# Side-chain swaps in a minibinder against SufE

The starting design is a 67-residue minibinder that sets its second and third helices, and the loop between them, against cysteine desulfuration protein SufE from Rosistilla.

Target sequence: MQTITPDELREEFQEINDYDERLEYIIEFADGLPQMAAEHRVEPNRVQGCVSNVWLVASQRPGESADDSPIVDFEADSDAVITRGLIAIIVALLSGKSAKEILAIDIDGLFTELDLQGHLTRSRSNGLRSMVRRVRELAEAAL

Starting design: MSEAEERERARAELAALKAQIAPVLANLPEDDREQLGGINARIGRPETARVLLNFLQVLEAEYRRRQ

Predicted structure:
Amino acid sequence: MQTITPDELREEFQEINDYDERLEYIIEFADGLPQMAAEHRVEPNRVQGCVSNVWLVASQRPGESADDSPIVDFEADSDAVITRGLIAIIVALLSGKSAKEILAIDIDGLFTELDLQGHLTRSRSNGLRSMVRRVRELAEAAL
Amino acid sequence: MSEAEERERARAELAALKAQIAPVLANLPEDDREQLGGINARIGRPETARVLLNFLQVLEAEYRRRQ
């Protein structure tokens, strides 16, 4: 499972000036997602608001101390390579963190700062927002 | 190995990967062929082409199962 911090993501995107290279970077993130088992690629796990299929599953484990919120682990998949790269970035940023840490990360602000949506079609931009909303809902549920 | 030799090796690897991608694309539905063909044409790095090839092989296998 690939991980990345917001600062690492900023550094990568600042060094890439070419729109096609940014698209390539997004596609490469898809390599960090294991293929989800077919029995988990089902409607209850599907992210609503995405034109492509996106599946997202969350599980919880105990935090490092009794006072910590649970750690949330995400698994995701998609049948569209660009979309798979987008959900892979989200998973790389958020999975394995406590629910409180996940909710403290301003994902929308980060993606606006990086102009990540500026290289996407309207449907992919809407889907990205839906994916962000869904991971935040799952983290909130763990509290 | 020099930087020039590394770039030449990467270019050869990219070309070989794109040659493997082309027949897999031909077996996909038209919408997928157009979108992914456009991406394949713009890919400049072997790492990205390898990810695309793996993705396409999975996608092709799923389409065959549905037939």

On binder helix 2, I39 rests against target L23 and I82, while R42 forms a salt bridge with target D20. In the loop, G44 makes a backbone hydrogen bond to target E24, and R45 pairs with target E28. Helix 3 places T48 and V51 around target I27, F55 over target D79, A80, V81 and R84, and E62 in a salt bridge with target R41.

All structures and outcomes here are computed rather than measured, with each predicted complex scored at its interface. Each step applies its swaps to the running best, initially the starting design.

## Step 1: L36Y

L36Y, on helix 2, is predicted to stabilize the complex and is carried forward. The leucine only grazes target V81, whereas the tyrosine lies against it and hydrogen-bonds to its backbone. The longer reach and polar tip probably account for the gain. Elsewhere, binder R42 picks up contact with target Y19, and binder T48 stops packing against target E28.

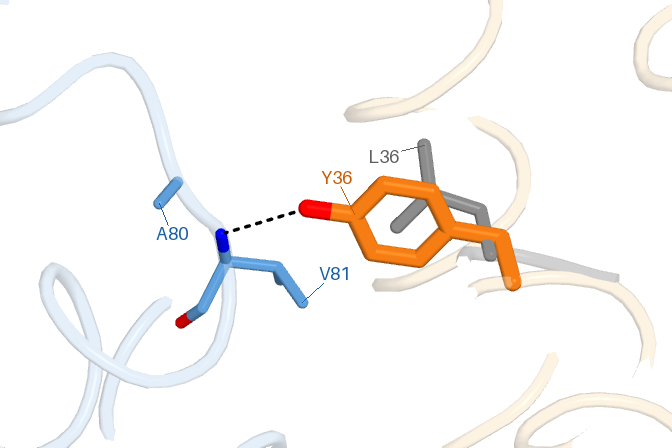
L36Y beside target A80 and V81, with the old side chain in gray, the new one in orange and target residues in blue. In every panel, a dashed line is a polar contact in that particular model; some don't hold up in repeat predictions, and the text doesn't count them.

## Step 2: Y36F and T48H

Together, Y36F and T48H score far below the running best. The variant has no reliable predicted placement, so its contacts are unknown. Phenylalanine lacks the hydroxyl for bonding to target V81, and histidine may be too bulky where T48 fits between target E24 and I27 and bonds to E28. Either swap could be responsible.

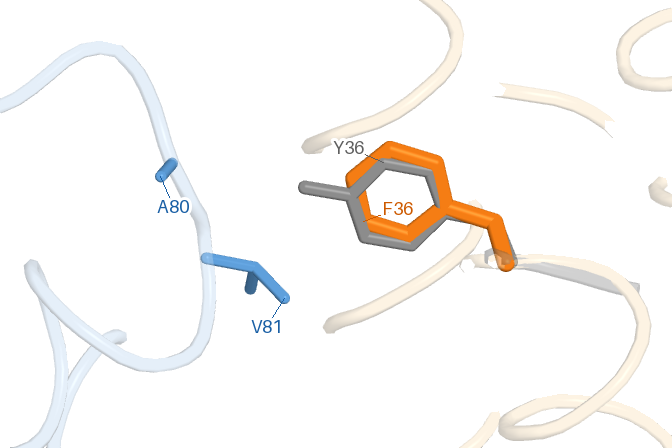
Y36F near target A80 and V81, with the variant laid onto the earlier pose.

## Step 3: I43E

The loop swap I43E is predicted to destabilize the complex severely. The isoleucine leans on target E24, and the glutamate variant cannot be placed with confidence. Repulsion between acids is plausible, as is the loss of a nonpolar side chain that may help shape the loop.

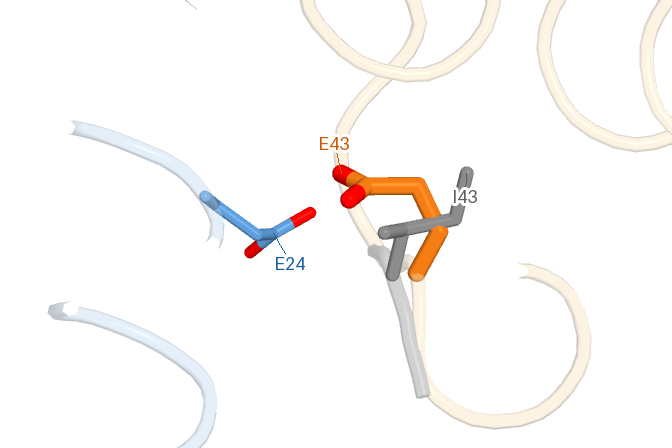
I43E superimposed on the earlier pose, beside target E24.

## Step 4: R45D

With R45D, the design scores far below the running best. The loop arginine lies against target E24, makes a backbone hydrogen bond to it and forms a salt bridge with target E28. No dependable pose emerges for aspartate, which would bring a negative charge toward both acids.

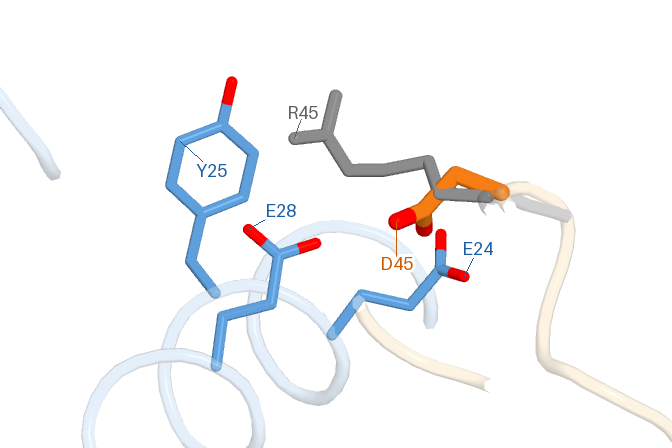
R45D laid onto the earlier pose, with target E24, Y25 and E28.

## Step 5: Q35H

Q35H, on helix 2, is predicted to destabilize the complex strongly. The glutamine just brushes target R124, while the histidine settles against target L120 and T121. The binder shifts: R42 stops packing against target D20, and I43's packing and R45's backbone bond with target E24 both disappear. The new contact seems to come at the expense of a more valuable patch.

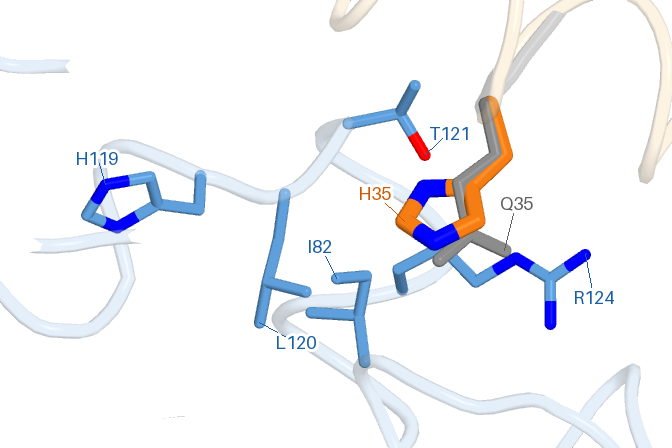
Q35H with target I82, H119, L120, T121 and R124, the old binder laid onto the new pose.

## Step 6: I43R

I43R scores far below the running best. Arginine might seem a natural partner for target E24, which the isoleucine touches, yet the variant has no trustworthy pose. Both charges fare badly here, so repulsion alone cannot explain this position.

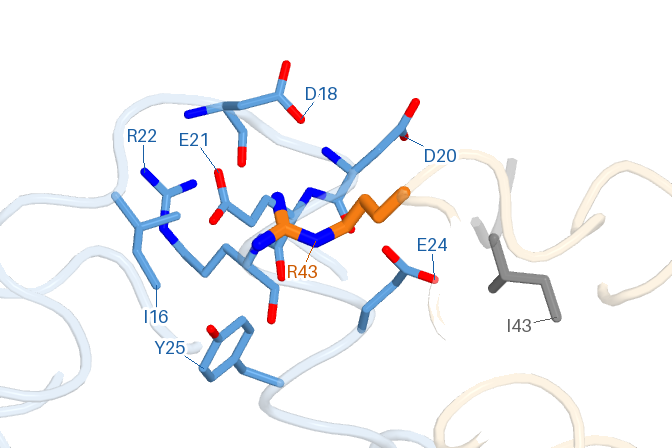
I43R overlaid on the earlier pose, among target residues including D20, E21, E24 and Y25.

## Step 7: I43N

A neutral polar swap, I43N, is predicted to destabilize the complex greatly. Again the binder's placement is uncertain. Acidic, basic and neutral replacements all do poorly, suggesting that the branched, nonpolar isoleucine itself matters, either against target E24 or in supporting the loop.

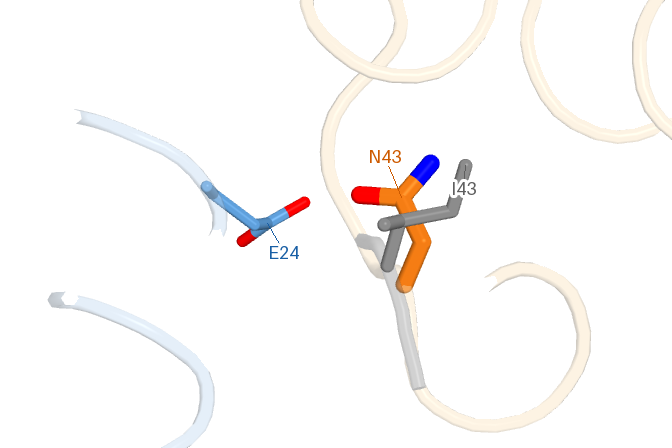
I43N next to target E24, with the variant set onto the earlier pose.

## Step 8: G44R and E47R

G44R with E47R scores far above the running best, and both swaps are carried forward. Loop position 44 keeps its backbone hydrogen bond to target E24. On helix 3, E47 sits close to the like-charged target E28, whereas R47 lies against it and forms a salt bridge. Relief of that repulsion is a likely explanation, though the paired swaps cannot be credited separately.

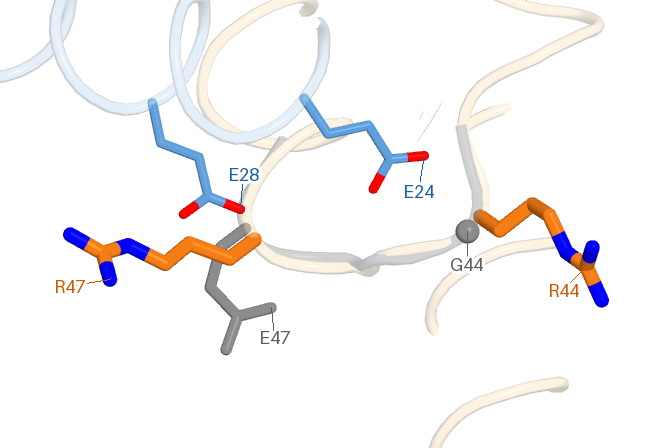
G44R and E47R with target E24 and E28.

## Step 9: R45Y and T48I

The pair R45Y and T48I is predicted to destabilize the complex sharply. Y45 retains the contacts with target E24 but loses arginine's salt bridge to target E28 and its packing and hydrogen bond with target Y25. I48 still fits against target E24 and I27, without threonine's hydrogen bonds to E24 and E28. The binder also moves, parting its E62 from target R41. The lost polar contacts probably matter, but this step cannot divide the cost between the swaps.

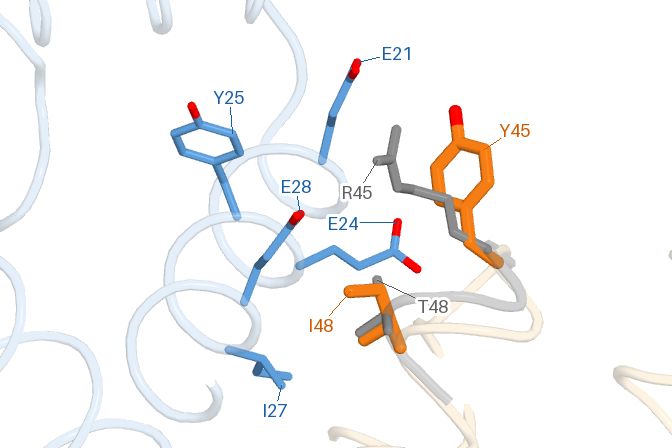
R45Y and T48I with target E21, E24, Y25, I27 and E28.

## Step 10: F55A

F55A, on helix 3, scores below the running best. The phenylalanine ring covers target D79, A80, V81 and R84, while alanine reaches only V81. A new salt bridge between binder R47 and target D31 apparently does not make up for the lost packing.

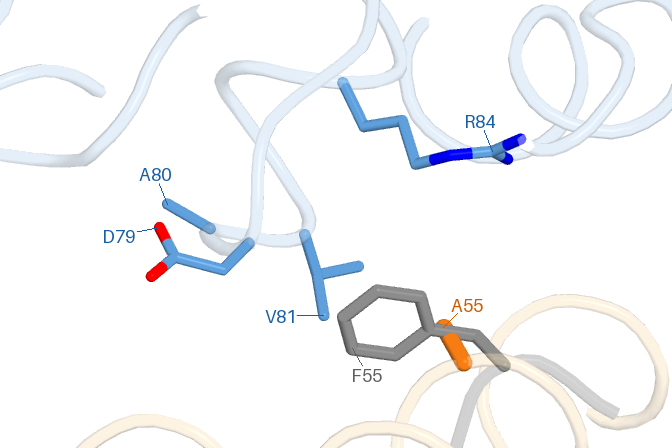
F55A against target D79, A80, V81 and R84.

## Step 11: L59D

Further along helix 3, L59D is predicted to destabilize the complex. Both side chains make only glancing contact with target D79, so the contacts do not explain the result. Bringing one acid near another may contribute.

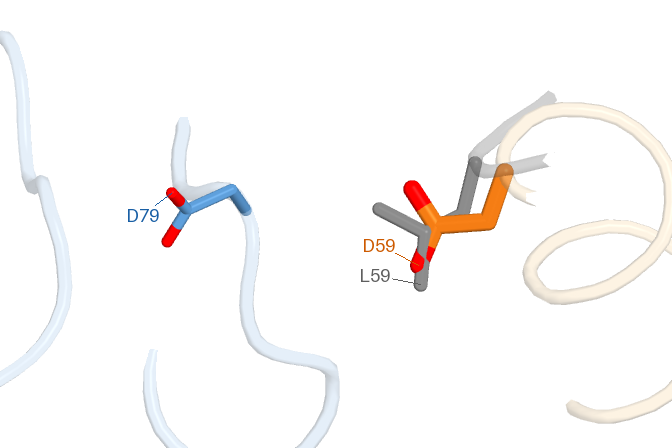
L59D beside target D79.

## Step 12: Q35E

Q35E scores above the running best and is carried forward. Where glutamine hardly meets target R124, glutamate forms a salt bridge with it. The side chains are similar in size, so the swap probably adds attraction without the rearrangement seen with histidine.

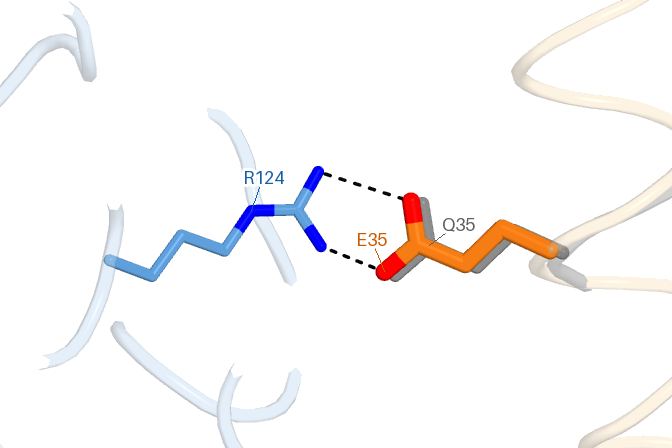
Q35E beside target R124.

## Step 13: R44N and R47K

R44N with R47K scores about level with the running best, which keeps both arginines. N44 preserves the backbone bond to target E24, and K47 still lies against target E28, though without the salt bridge. The gain in step 8 may therefore owe less to that bridge than to removing the binder's E47, replacing its G44, or both.

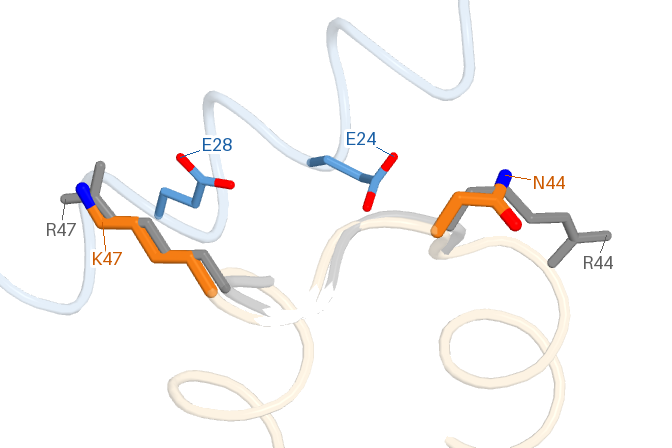
R44N and R47K with target E24 and E28.

## Step 14: R42M and T48H

Combining R42M and T48H is predicted to destabilize the complex severely. No reliable pose is found. Methionine cannot reproduce R42's salt bridge with target D20, and histidine may not fit where T48 bonds to target E24 and E28. T48H is shared with step 2, which makes it a suspect, but neither step isolates it.

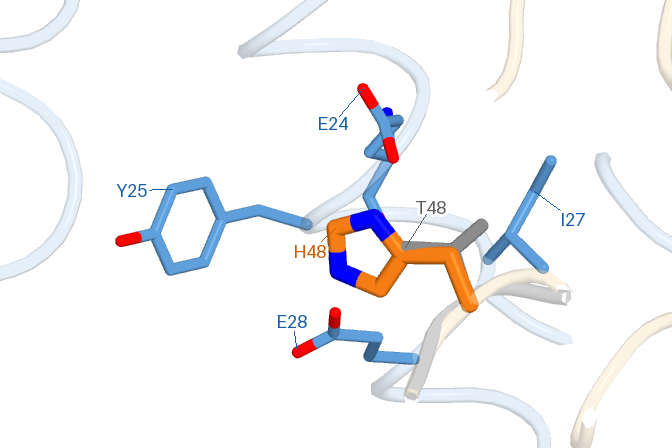
T48H laid onto the earlier pose, with target E24, Y25, I27 and E28.

## Step 15: R45E

The charge reversal R45E scores below the running best. Glutamate keeps the backbone bond and packing with target E24 but loses contact with target Y25 and the salt bridge to target E28. The penalty is milder than for R45D, perhaps because glutamate is longer or because the binder now carries R44 and R47 nearby.

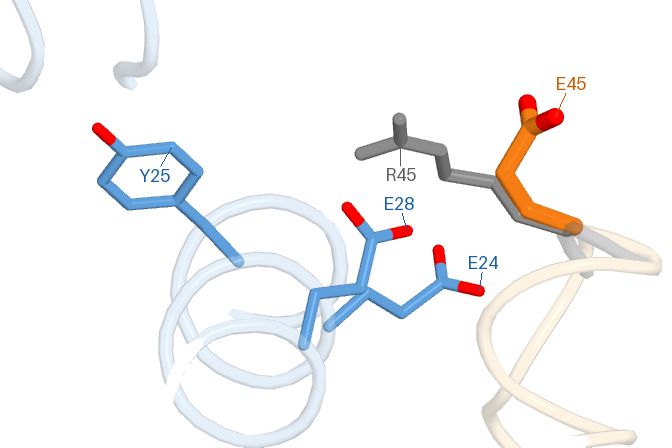
R45E with target E24, Y25 and E28.

## Step 16: R45Y

On its own, R45Y is predicted to destabilize the complex. Tyrosine keeps the contacts with target E24 and adds packing and a hydrogen bond with target E21, while binder R44 gains a salt bridge to target D18. These appear not to replace arginine's contacts with target Y25 and E28. The larger drop in step 9 suggests that T48I has a cost of its own, although the designs also differ at position 35.

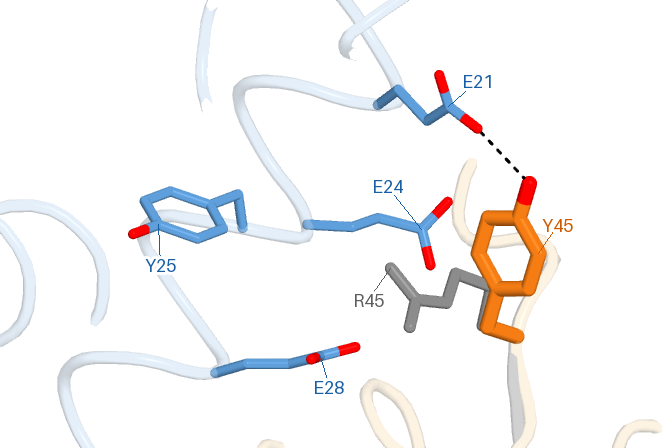
R45Y with target E21, E24, Y25 and E28.

## The design with Q35E, L36Y, G44R and E47R

The best design overall is the one from step 12, carrying Q35E, L36Y, G44R and E47R. It scores far above the starting design, and its interface is predicted with confidence.

Final sequence: MSEAEERERARAELAALKAQIAPVLANLPEDDREEYGGINARIRRPRTARVLLNFLQVLEAEYRRRQ

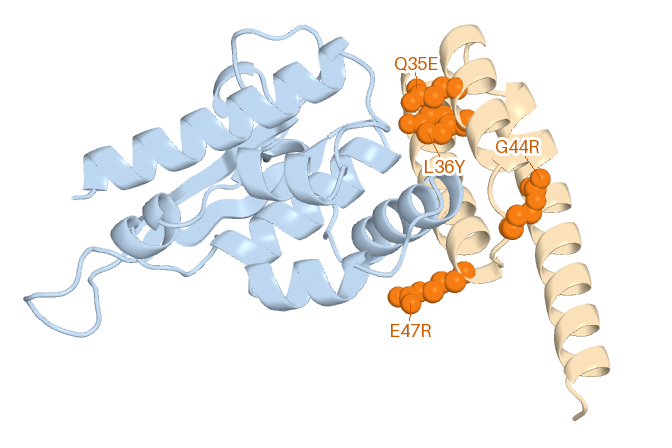
The whole final complex, with the target in pale blue, the binder in pale orange and the side chains that differ from the start as orange spheres.

## What SufE wants from a binder

Opposite the target's acidic D20, E24 and E28, the predictions favor a binder face rich in positive charge and hydrogen bonds. Arginine is preferred at binder position 45 over aspartate, glutamate or tyrosine. Positions 44 and 47 do about as well with asparagine and lysine as with arginines. Binder R42 and the small, hydroxyl-bearing T48 look worth keeping, although that evidence comes from paired swaps. Position 43 prefers nonpolar isoleucine despite its charged surroundings.

Around target V81, the predictions favor aromatic side chains: tyrosine at binder position 36 to reach the target backbone, and phenylalanine at 55 for broad packing. Glutamate suits binder position 35, opposite target R124. Binder I39, V51 and E62 also sit in the modelled interface, but no swap tests them.

The predictions disfavor acids at binder positions 45 and 59, and probably 47, as well as charged or polar residues at 43, histidine at 35, alanine at 55 and, less certainly, bulkier side chains at 48.